# Side-chain replacements in a nanobody against a BlaI/MecI/CopY family regulator

The target was a transcriptional regulator of the BlaI/MecI/CopY family from Halobacteria, or possibly one domain of it. Its site was a largely helical surface, with exposed leucines among charged residues and tyrosines in the neighboring loops.

Target sequence: MGKSHENLLEVLLELDRYVRNNESFVTVSDLHLYMGSDYDMSERTVRRCLDEMEKKAYVESREVGNTTVYVVYDDSLLPDSEVLY

Starting nanobody (VHH): QVQLQESGGGLVQAGGSLRLSCAASGSISSINVMGWYRQAPGKQRELVAAIFSSGKIKYANSVKGRFTISRDNAANTVYLQMNSLKPEDTAVYYCNVLEVDDGLDIRDYWGQGTQVTVSS

Predicted starting complex, target first:
């Protein structure tokens, strides 16, 4: 019941960590690999979470050839400054 | 509306220990993750540790084996036990809460930060 909601938080947390340490964009496969087995999450579930995050404007999807790439602007999903009060 | 109050930072010698606490007031959804980030001067804020409402835990590789995160769900409080501290652990440590509601809206909350300084 709450697993799908927790999956969204897991993907958001790991995507933020990914973009801080790598590129500000990612494919589903790359993020899934980065998350590893600790989350017990399929690629299909990762994609579903990314699509939901796009609906909430956390990411923007773009088509590059036959591949969907998800882009995060500003190199983070969780801002770095106190300006967020 | 959730407010976060951090405590426990300070100055400590290398090899020492500190325990950070962060109490969340207000209403938090049952599906959430509480955690700690840190930011050293000139660096980006980075995840230190996170603990999900399910009990699942994530640590940054640099702190595994030295830091322990825990939570008291009844008190909406998260703790970070920091042992074997090193000068490179010096940073402002920020408490963070992410929550998701039934409508899949995500909210994030941040504390004001607490300074941890580890001297050699």
């Amino acid at each position: 019941m709450g697993k799908s909601h927790e999956n969204l938080l897991e993907v958001l947390l790991e995507l933020d960590r990914y973009v801080r340490n790598n590129e500000s964009f990612v494919t589903v496969s790359d993020l899934h690999l980065y998350m590893g087995s600790d989350y017990d999450m399929s690629e299909r579930t990762v994609r579903r979470c990314l699509d939901e995050m796009e609906k909430k404007a956390y990411v923007e999807s773009r088509e590059v050839g036959n591949t969907t790439v998800y882009v995060v602007y500003d190199d983070s999903l969780l801002p770095d400054s106190e300006v967020l009060y | 509306q959730v407010q976060l109050q951090e405590s426990g930072g300070g100055l400590v010698q290398a090899g020492g220990s500190l325990r950070l606490s962060c109490a969340a007031s207000g209403s938090i959804s049952s599906i959430n993750v509480m955690g700690w980030y840190r930011q050293a001067p000139g660096k980006q804020r980075e995840l230190v540790a996170a603990i999900f409402s399910s009990g699942k835990i994530k640590y940054a590789n640099s702190v595994k084996g030295r830091f322990t995160i825990s939570r008291d769900n009844a008190a909406n409080t998260v703790y970070l036990q920091m042992n074997s501290l090193k000068p490179e652990d010096t940073a402002v440590y920020y408490c963070n809460v992410l929550e998701v509601d039934d409508g899949l809206d995500i909210r994030d909350y941040w504390g004001q930060g607490t300074q941890v300084t580890v001297s050699s």

Numbering runs sequentially along each chain rather than following an antibody scheme. All replacements were in the nanobody, whose binding loops are called CDR1, CDR2 and CDR3. Each variant was made from, and compared with, the working design, meaning the best so far. The structures and effects below are a model's predictions, plausible but never verified by experiment.

1. K58H replaced a CDR2 lysine that formed a salt bridge with target Glu14 while lying near the like charge of Arg17. It was predicted to destabilize the complex severely. The model could not place this variant reliably, so its contacts offered no explanation.

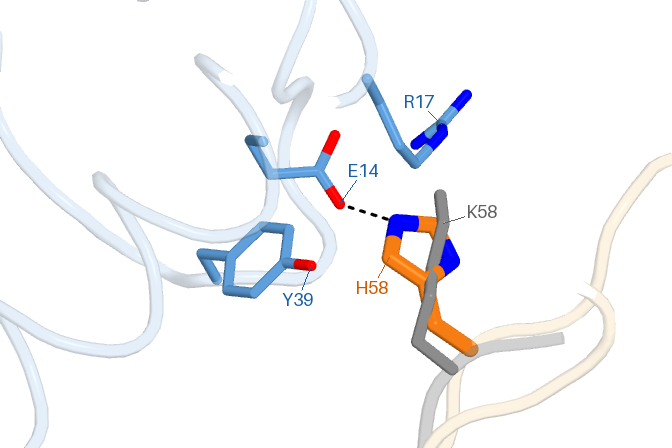
K58H beside target Glu14, Arg17 and Tyr39, with the old side chain gray, the new one orange and target residues blue. Throughout, dashed lines are the polar contacts of just the one model drawn; the text goes by what most predictions agree on, which may be fewer bonds.

2. F52L removed a CDR2 aromatic ring that rested against target Glu6, Leu9, Glu10 and Tyr39. Strong destabilization was predicted. Of those partners, leucine kept only Glu10, suggesting that it was too small to cover the patch.

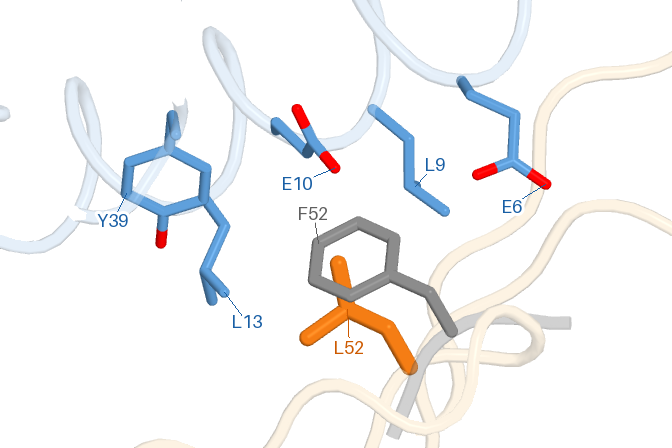
F52L with target Glu6, Leu9, Glu10, Leu13 and Tyr39.

3. D108A shortened a CDR3 aspartate lying against target Leu78. The replacement was predicted to stabilize the complex and entered the working design. Alanine only grazed the leucine, so the benefit probably came from no longer holding a charged group, which prefers water, against a hydrophobic side chain.

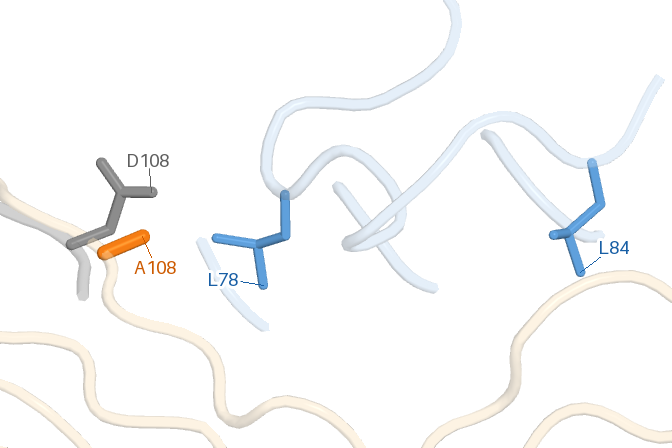
D108A near target Leu78 and Leu84.

4. A50I+S54A+D105G altered two loops. In CDR2, Ala50 brushed target Leu13 and Ser54 hydrogen-bonded to target Glu6, while in CDR3, Asp105 formed a salt bridge with target Lys56. Together the replacements were predicted to destabilize the complex greatly. Isoleucine added no appreciable packing, and both polar interactions disappeared. Their loss was a plausible cause, although the individual effects could not be separated.

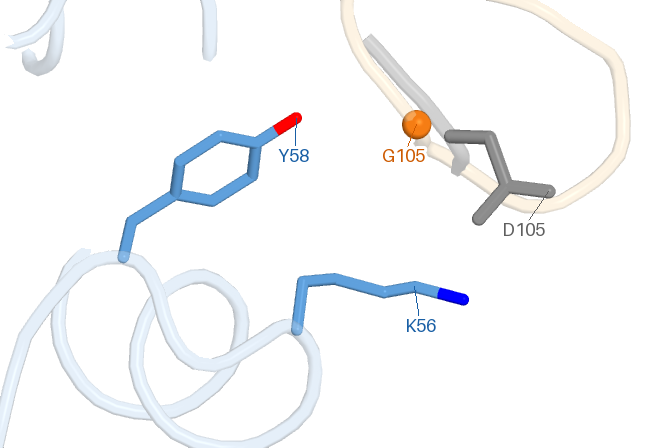
D105G beside target Lys56 and Tyr58.

5. F52P put proline in place of the CDR2 ring spanning target Glu6, Leu9, Glu10 and Tyr39. The model predicted a greatly destabilized complex. Proline made no lasting contact, and nanobody Lys56 lost its salt bridge to target Glu10. Besides vacating the patch, proline may have distorted the loop.

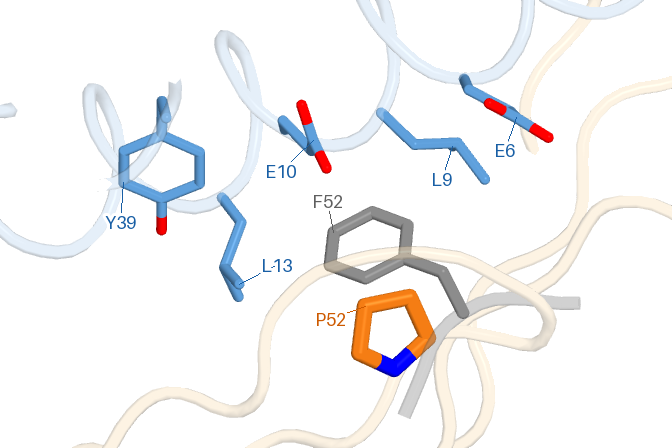
F52P with target Glu6, Leu9, Glu10, Leu13 and Tyr39.

6. L104M exchanged a CDR3 leucine that touched target His5 and Glu52. Predicted stability was essentially unchanged, and the working design kept leucine. Methionine also reached target Ser4 and Leu8, and nanobody Asp102 gained a backbone hydrogen bond to target His5. The cost of ordering a flexible side chain may have offset these additions.

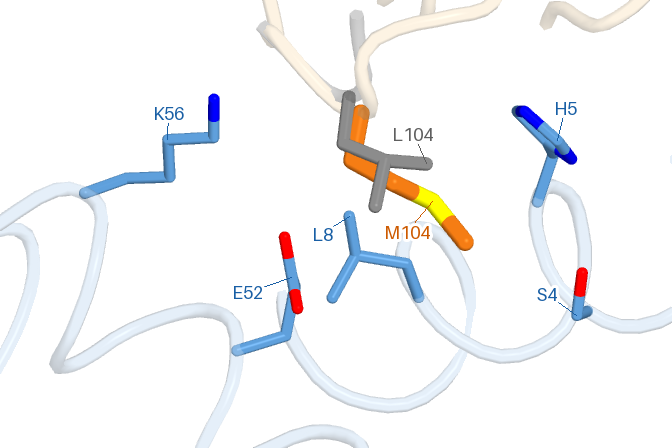
L104M among target Ser4, His5, Leu8, Glu52 and Lys56.

7. V33A+K58P+E99Q changed all three loops. Val33 of CDR1 lay against target Leu9, which Glu99 of CDR3 scarcely reached. Lys58 of CDR2 formed salt bridges with target Glu14 and Asp38 but sat close to Arg17. This variant was predicted to stabilize the complex and became the working design. The new side chains made only faint contacts, but their neighbors shifted: nanobody Phe52 traded target Glu6 for Leu13, nanobody Ser54 moved its hydrogen bond from target Glu6 to Glu10, and nanobody Tyr59 gained a backbone hydrogen bond to target Arg17. Reduced repulsion and a better-seated CDR2 may have outweighed the lost salt bridges, though no single replacement could be credited.

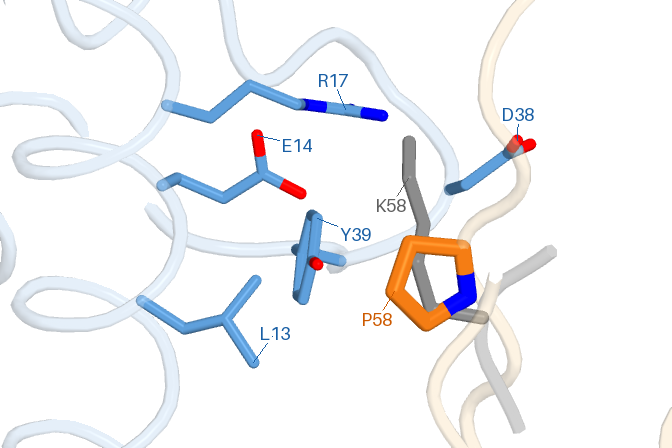
K58P near target Leu13, Glu14, Arg17, Asp38 and Tyr39.

8. D102E+L104F+R107E altered CDR3, where Leu104 touched target His5 and the other two residues had no stable partner. Stabilization of the complex was predicted, and all three replacements were carried forward. Nanobody Glu102 met target Met1 and made a backbone hydrogen bond to target His5. Nanobody Phe104 covered target Ser4, His5, Leu8 and Glu52, while position 107 remained free. A rigid ring may have suited this patch, but the neutral L104M variant had made many of the same contacts, so the source of the gain remained uncertain.

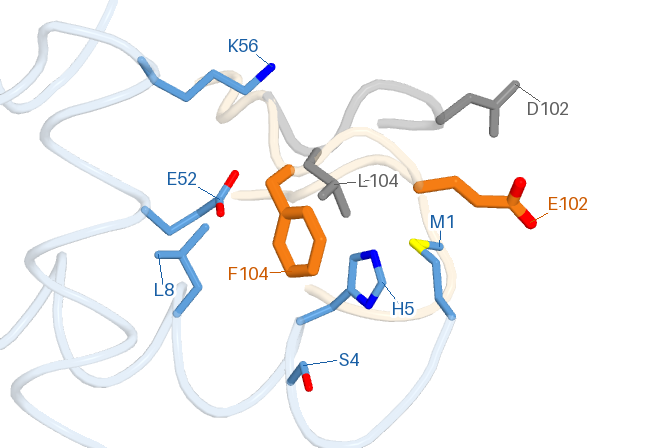
L104F+D102E with target Met1, Ser4, His5, Leu8, Glu52 and Lys56.

9. In A33R+F52H+Y109H, the original CDR1 alanine skimmed target Leu9 and Leu13, the CDR2 phenylalanine covered target Leu9, Glu10, Leu13 and Tyr39, and the CDR3 tyrosine had no regular partner. The combination was predicted to destabilize the complex sharply. Arginine pressed against target Leu13, and nanobody His52 exchanged the ring's packing for a hydrogen bond to target Glu10. Position 109 stayed unengaged. Polar groups were probably a poor match for the leucine surface.

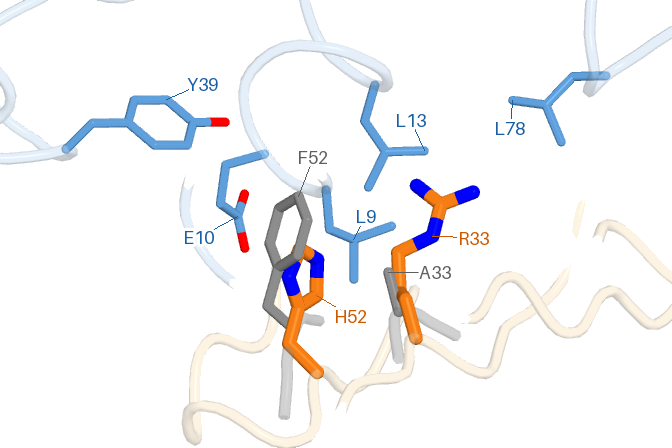
F52H+A33R with target Leu9, Glu10, Leu13, Tyr39 and Leu78.

10. Y109L replaced only the unengaged CDR3 tyrosine. It was predicted neither to stabilize nor to destabilize the complex appreciably, and was not kept. Leucine reached target Leu84, but this peripheral contact apparently added little.

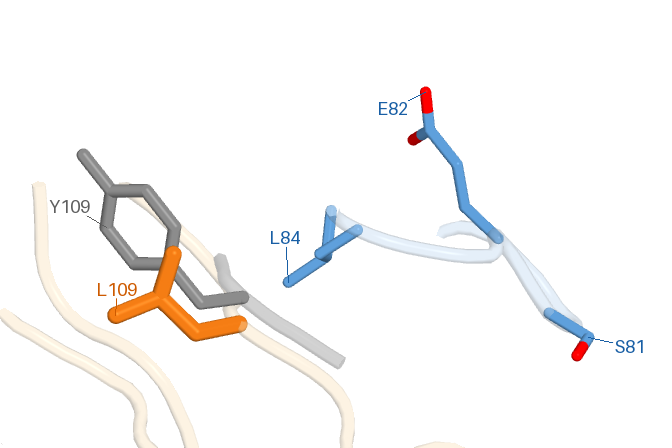
Y109L near target Ser81, Glu82 and Leu84.

11. P58K+E102D+F104L restored three starting residues. The CDR2 proline had lightly touched target Leu13, Glu14, Arg17 and Tyr39. In CDR3, the glutamate had engaged target Met1 and His5, and the phenylalanine target Ser4, His5, Leu8 and Glu52. The prediction was a large destabilization. Lysine recovered its salt bridges along with its closeness to target Arg17, aspartate held no contact, and leucine retained only target His5. Renewed repulsion and sparser packing could both have contributed.

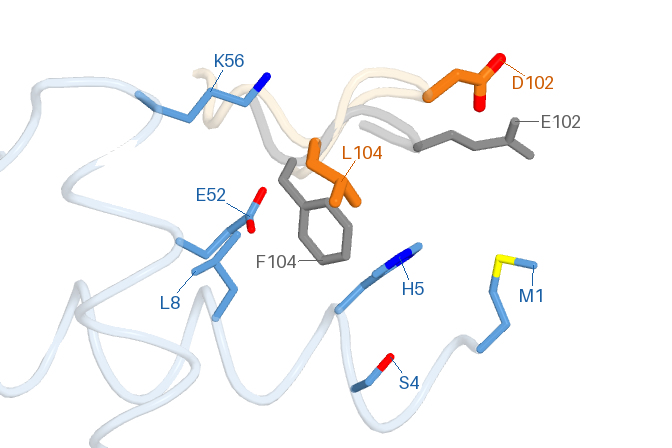
F104L+E102D with target Met1, Ser4, His5, Leu8, Glu52 and Lys56.

12. A33F+D101E+E107D replaced the CDR1 alanine near target Leu9 and Leu13, a CDR3 aspartate with a backbone hydrogen bond to target His5, and a free CDR3 glutamate. The complex was predicted to be strongly destabilized. Phenylalanine reached target Leu13 and position 107 stayed free, but the hydrogen bond vanished, and Ile31 of CDR1 lost target Met1, Gly2 and His5. Extra bulk at position 33 may have lifted CDR1 from the target's N-terminus.

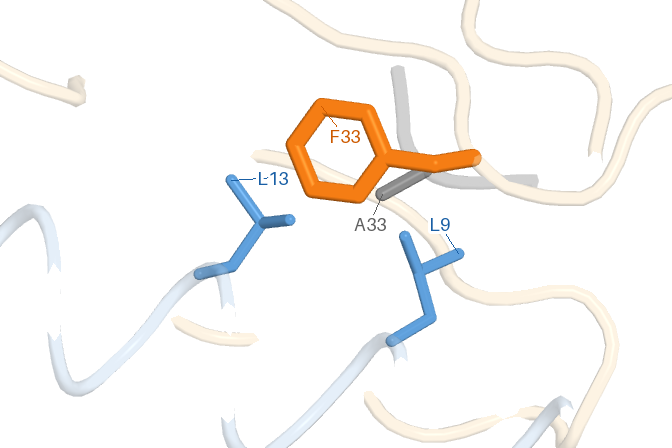
A33F beside target Leu9 and Leu13.

13. F52Y+G103R+Y109N changed the CDR2 ring lying on target Leu9, Glu10, Leu13 and Tyr39, a CDR3 glycine with a backbone hydrogen bond to target Lys56, and the free CDR3 tyrosine. This set was predicted to destabilize the complex greatly. Arginine preserved the backbone bond and asparagine grazed target Ser81, but the new tyrosine kept only target Glu10 and Leu13. Nanobody Ile31 again lost contacts at the target's N-terminus, suggesting a shifted fit.

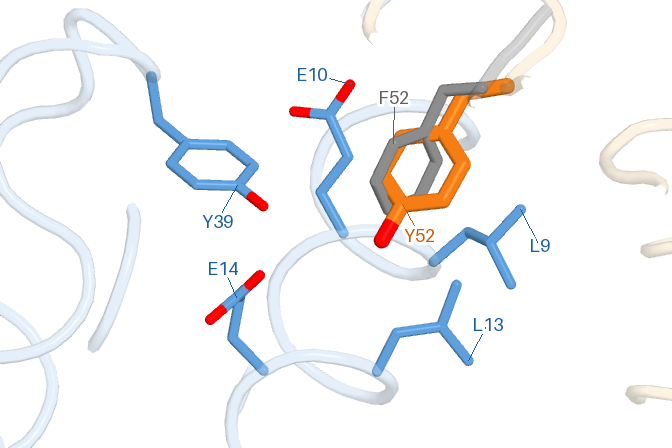
F52Y with target Leu9, Glu10, Leu13, Glu14 and Tyr39.

14. F52Y alone added a hydroxyl to the ring covering target Leu9, Glu10, Leu13 and Tyr39. That was enough for a large predicted destabilization. Tyrosine kept all these partners, yet nanobody Ile31 lost target Met1, Gly2 and His5. Local contacts did not explain the result, but accommodating the hydroxyl may have tilted the nanobody.

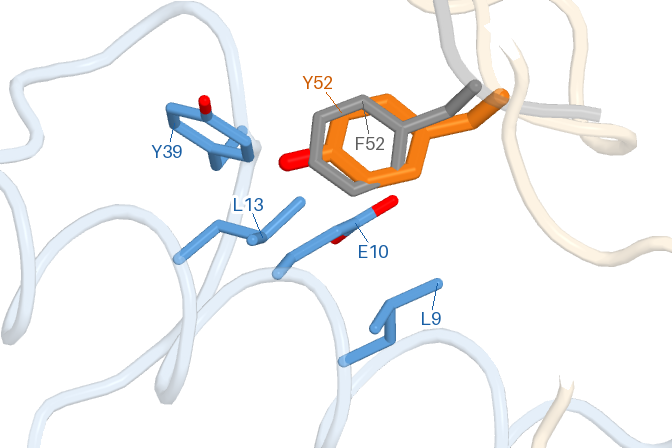
F52Y with target Leu9, Glu10, Leu13 and Tyr39.

15. N32L replaced a CDR1 asparagine in marginal contact with target Leu9. Severe destabilization was predicted, and no dependable arrangement of the complex emerged. The asparagine may have supported the loop's shape, since its slight target contact could not account for the effect.

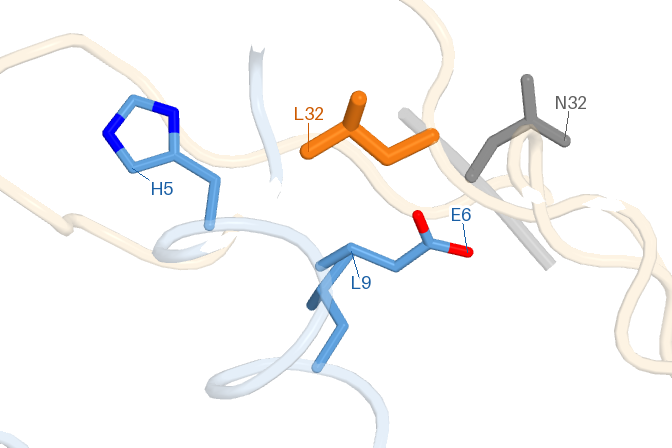
N32L near target His5, Glu6 and Leu9.

16. K56P+D105Q+I106V affected CDR2 and CDR3. Nanobody Lys56 formed a salt bridge with target Glu10, touched target Tyr39 and lay near target Lys3. Nanobody Asp105 paired with the target's own Lys56, and nanobody Ile106 nestled against target Leu8, Leu12 and Tyr58. The variant was predicted to destabilize the complex strongly. Proline retained packing, but both salt bridges were gone. Valine touched target Leu9 and Leu12 and kept a backbone hydrogen bond to target Tyr58, while nanobody Ile31 lost contacts. The missing charge pairs and altered packing probably shared responsibility.

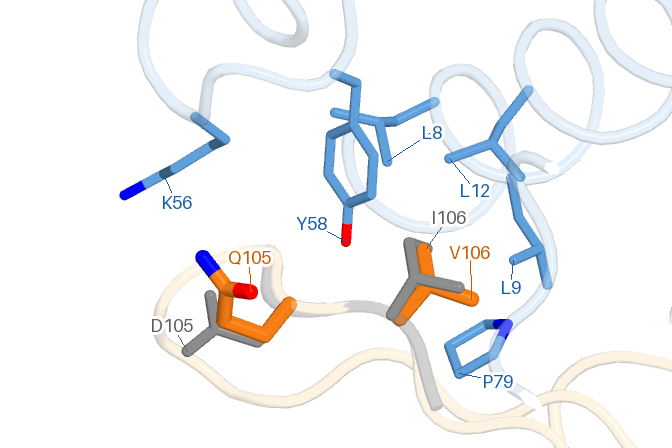
I106V+D105Q with target Leu8, Leu9, Leu12, Lys56, Tyr58 and Pro79.

The best design was variant 8, carrying V33A+K58P+E99Q+D102E+L104F+R107E+D108A. Together these replacements were predicted to stabilize the complex greatly relative to the start.

Final sequence: QVQLQESGGGLVQAGGSLRLSCAASGSISSINAMGWYRQAPGKQRELVAAIFSSGKIPYANSVKGRFTISRDNAANTVYLQMNSLKPEDTAVYYCNVLQVDEGFDIEAYWGQGTQVTVSS

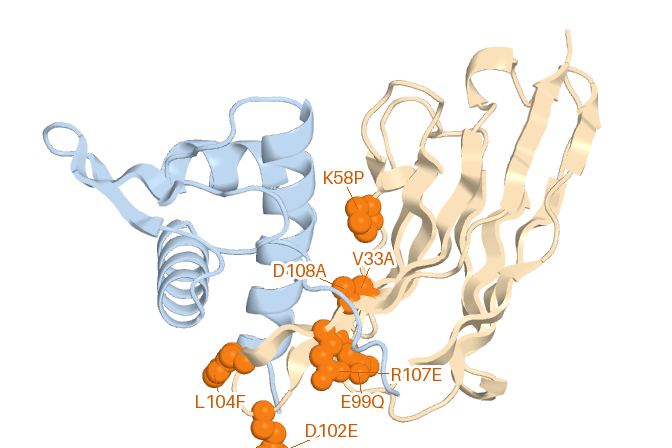
The whole final complex, with the target pale blue, the nanobody pale orange and side chains differing from the start as orange spheres.

Against this target, the predictions favored hydrophobic packing on the helical leucines, bordered by polar interactions. The clearest preference was for phenylalanine at nanobody position 52, where leucine, proline and tyrosine each fared much worse. Nanobody Ile31 covered the target's N-terminus, and Phe104 and Ile106 of CDR3 covered the region around target Leu8. At the border, the favored design paired nanobody Ser54 and Lys56 with target Glu10, and nanobody Asp105 with target Lys56. Alanine was preferred to aspartate at position 108, facing target Leu78. Nanobody Ala33, Pro58, Glu102 and Phe104 were supported only in combinations.

The predictions argued against histidine at nanobody position 58 and leucine at 32. Less directly, they disfavored bulk at 33, removal of the charge at 105, and changes that drew Ile31 away from the target.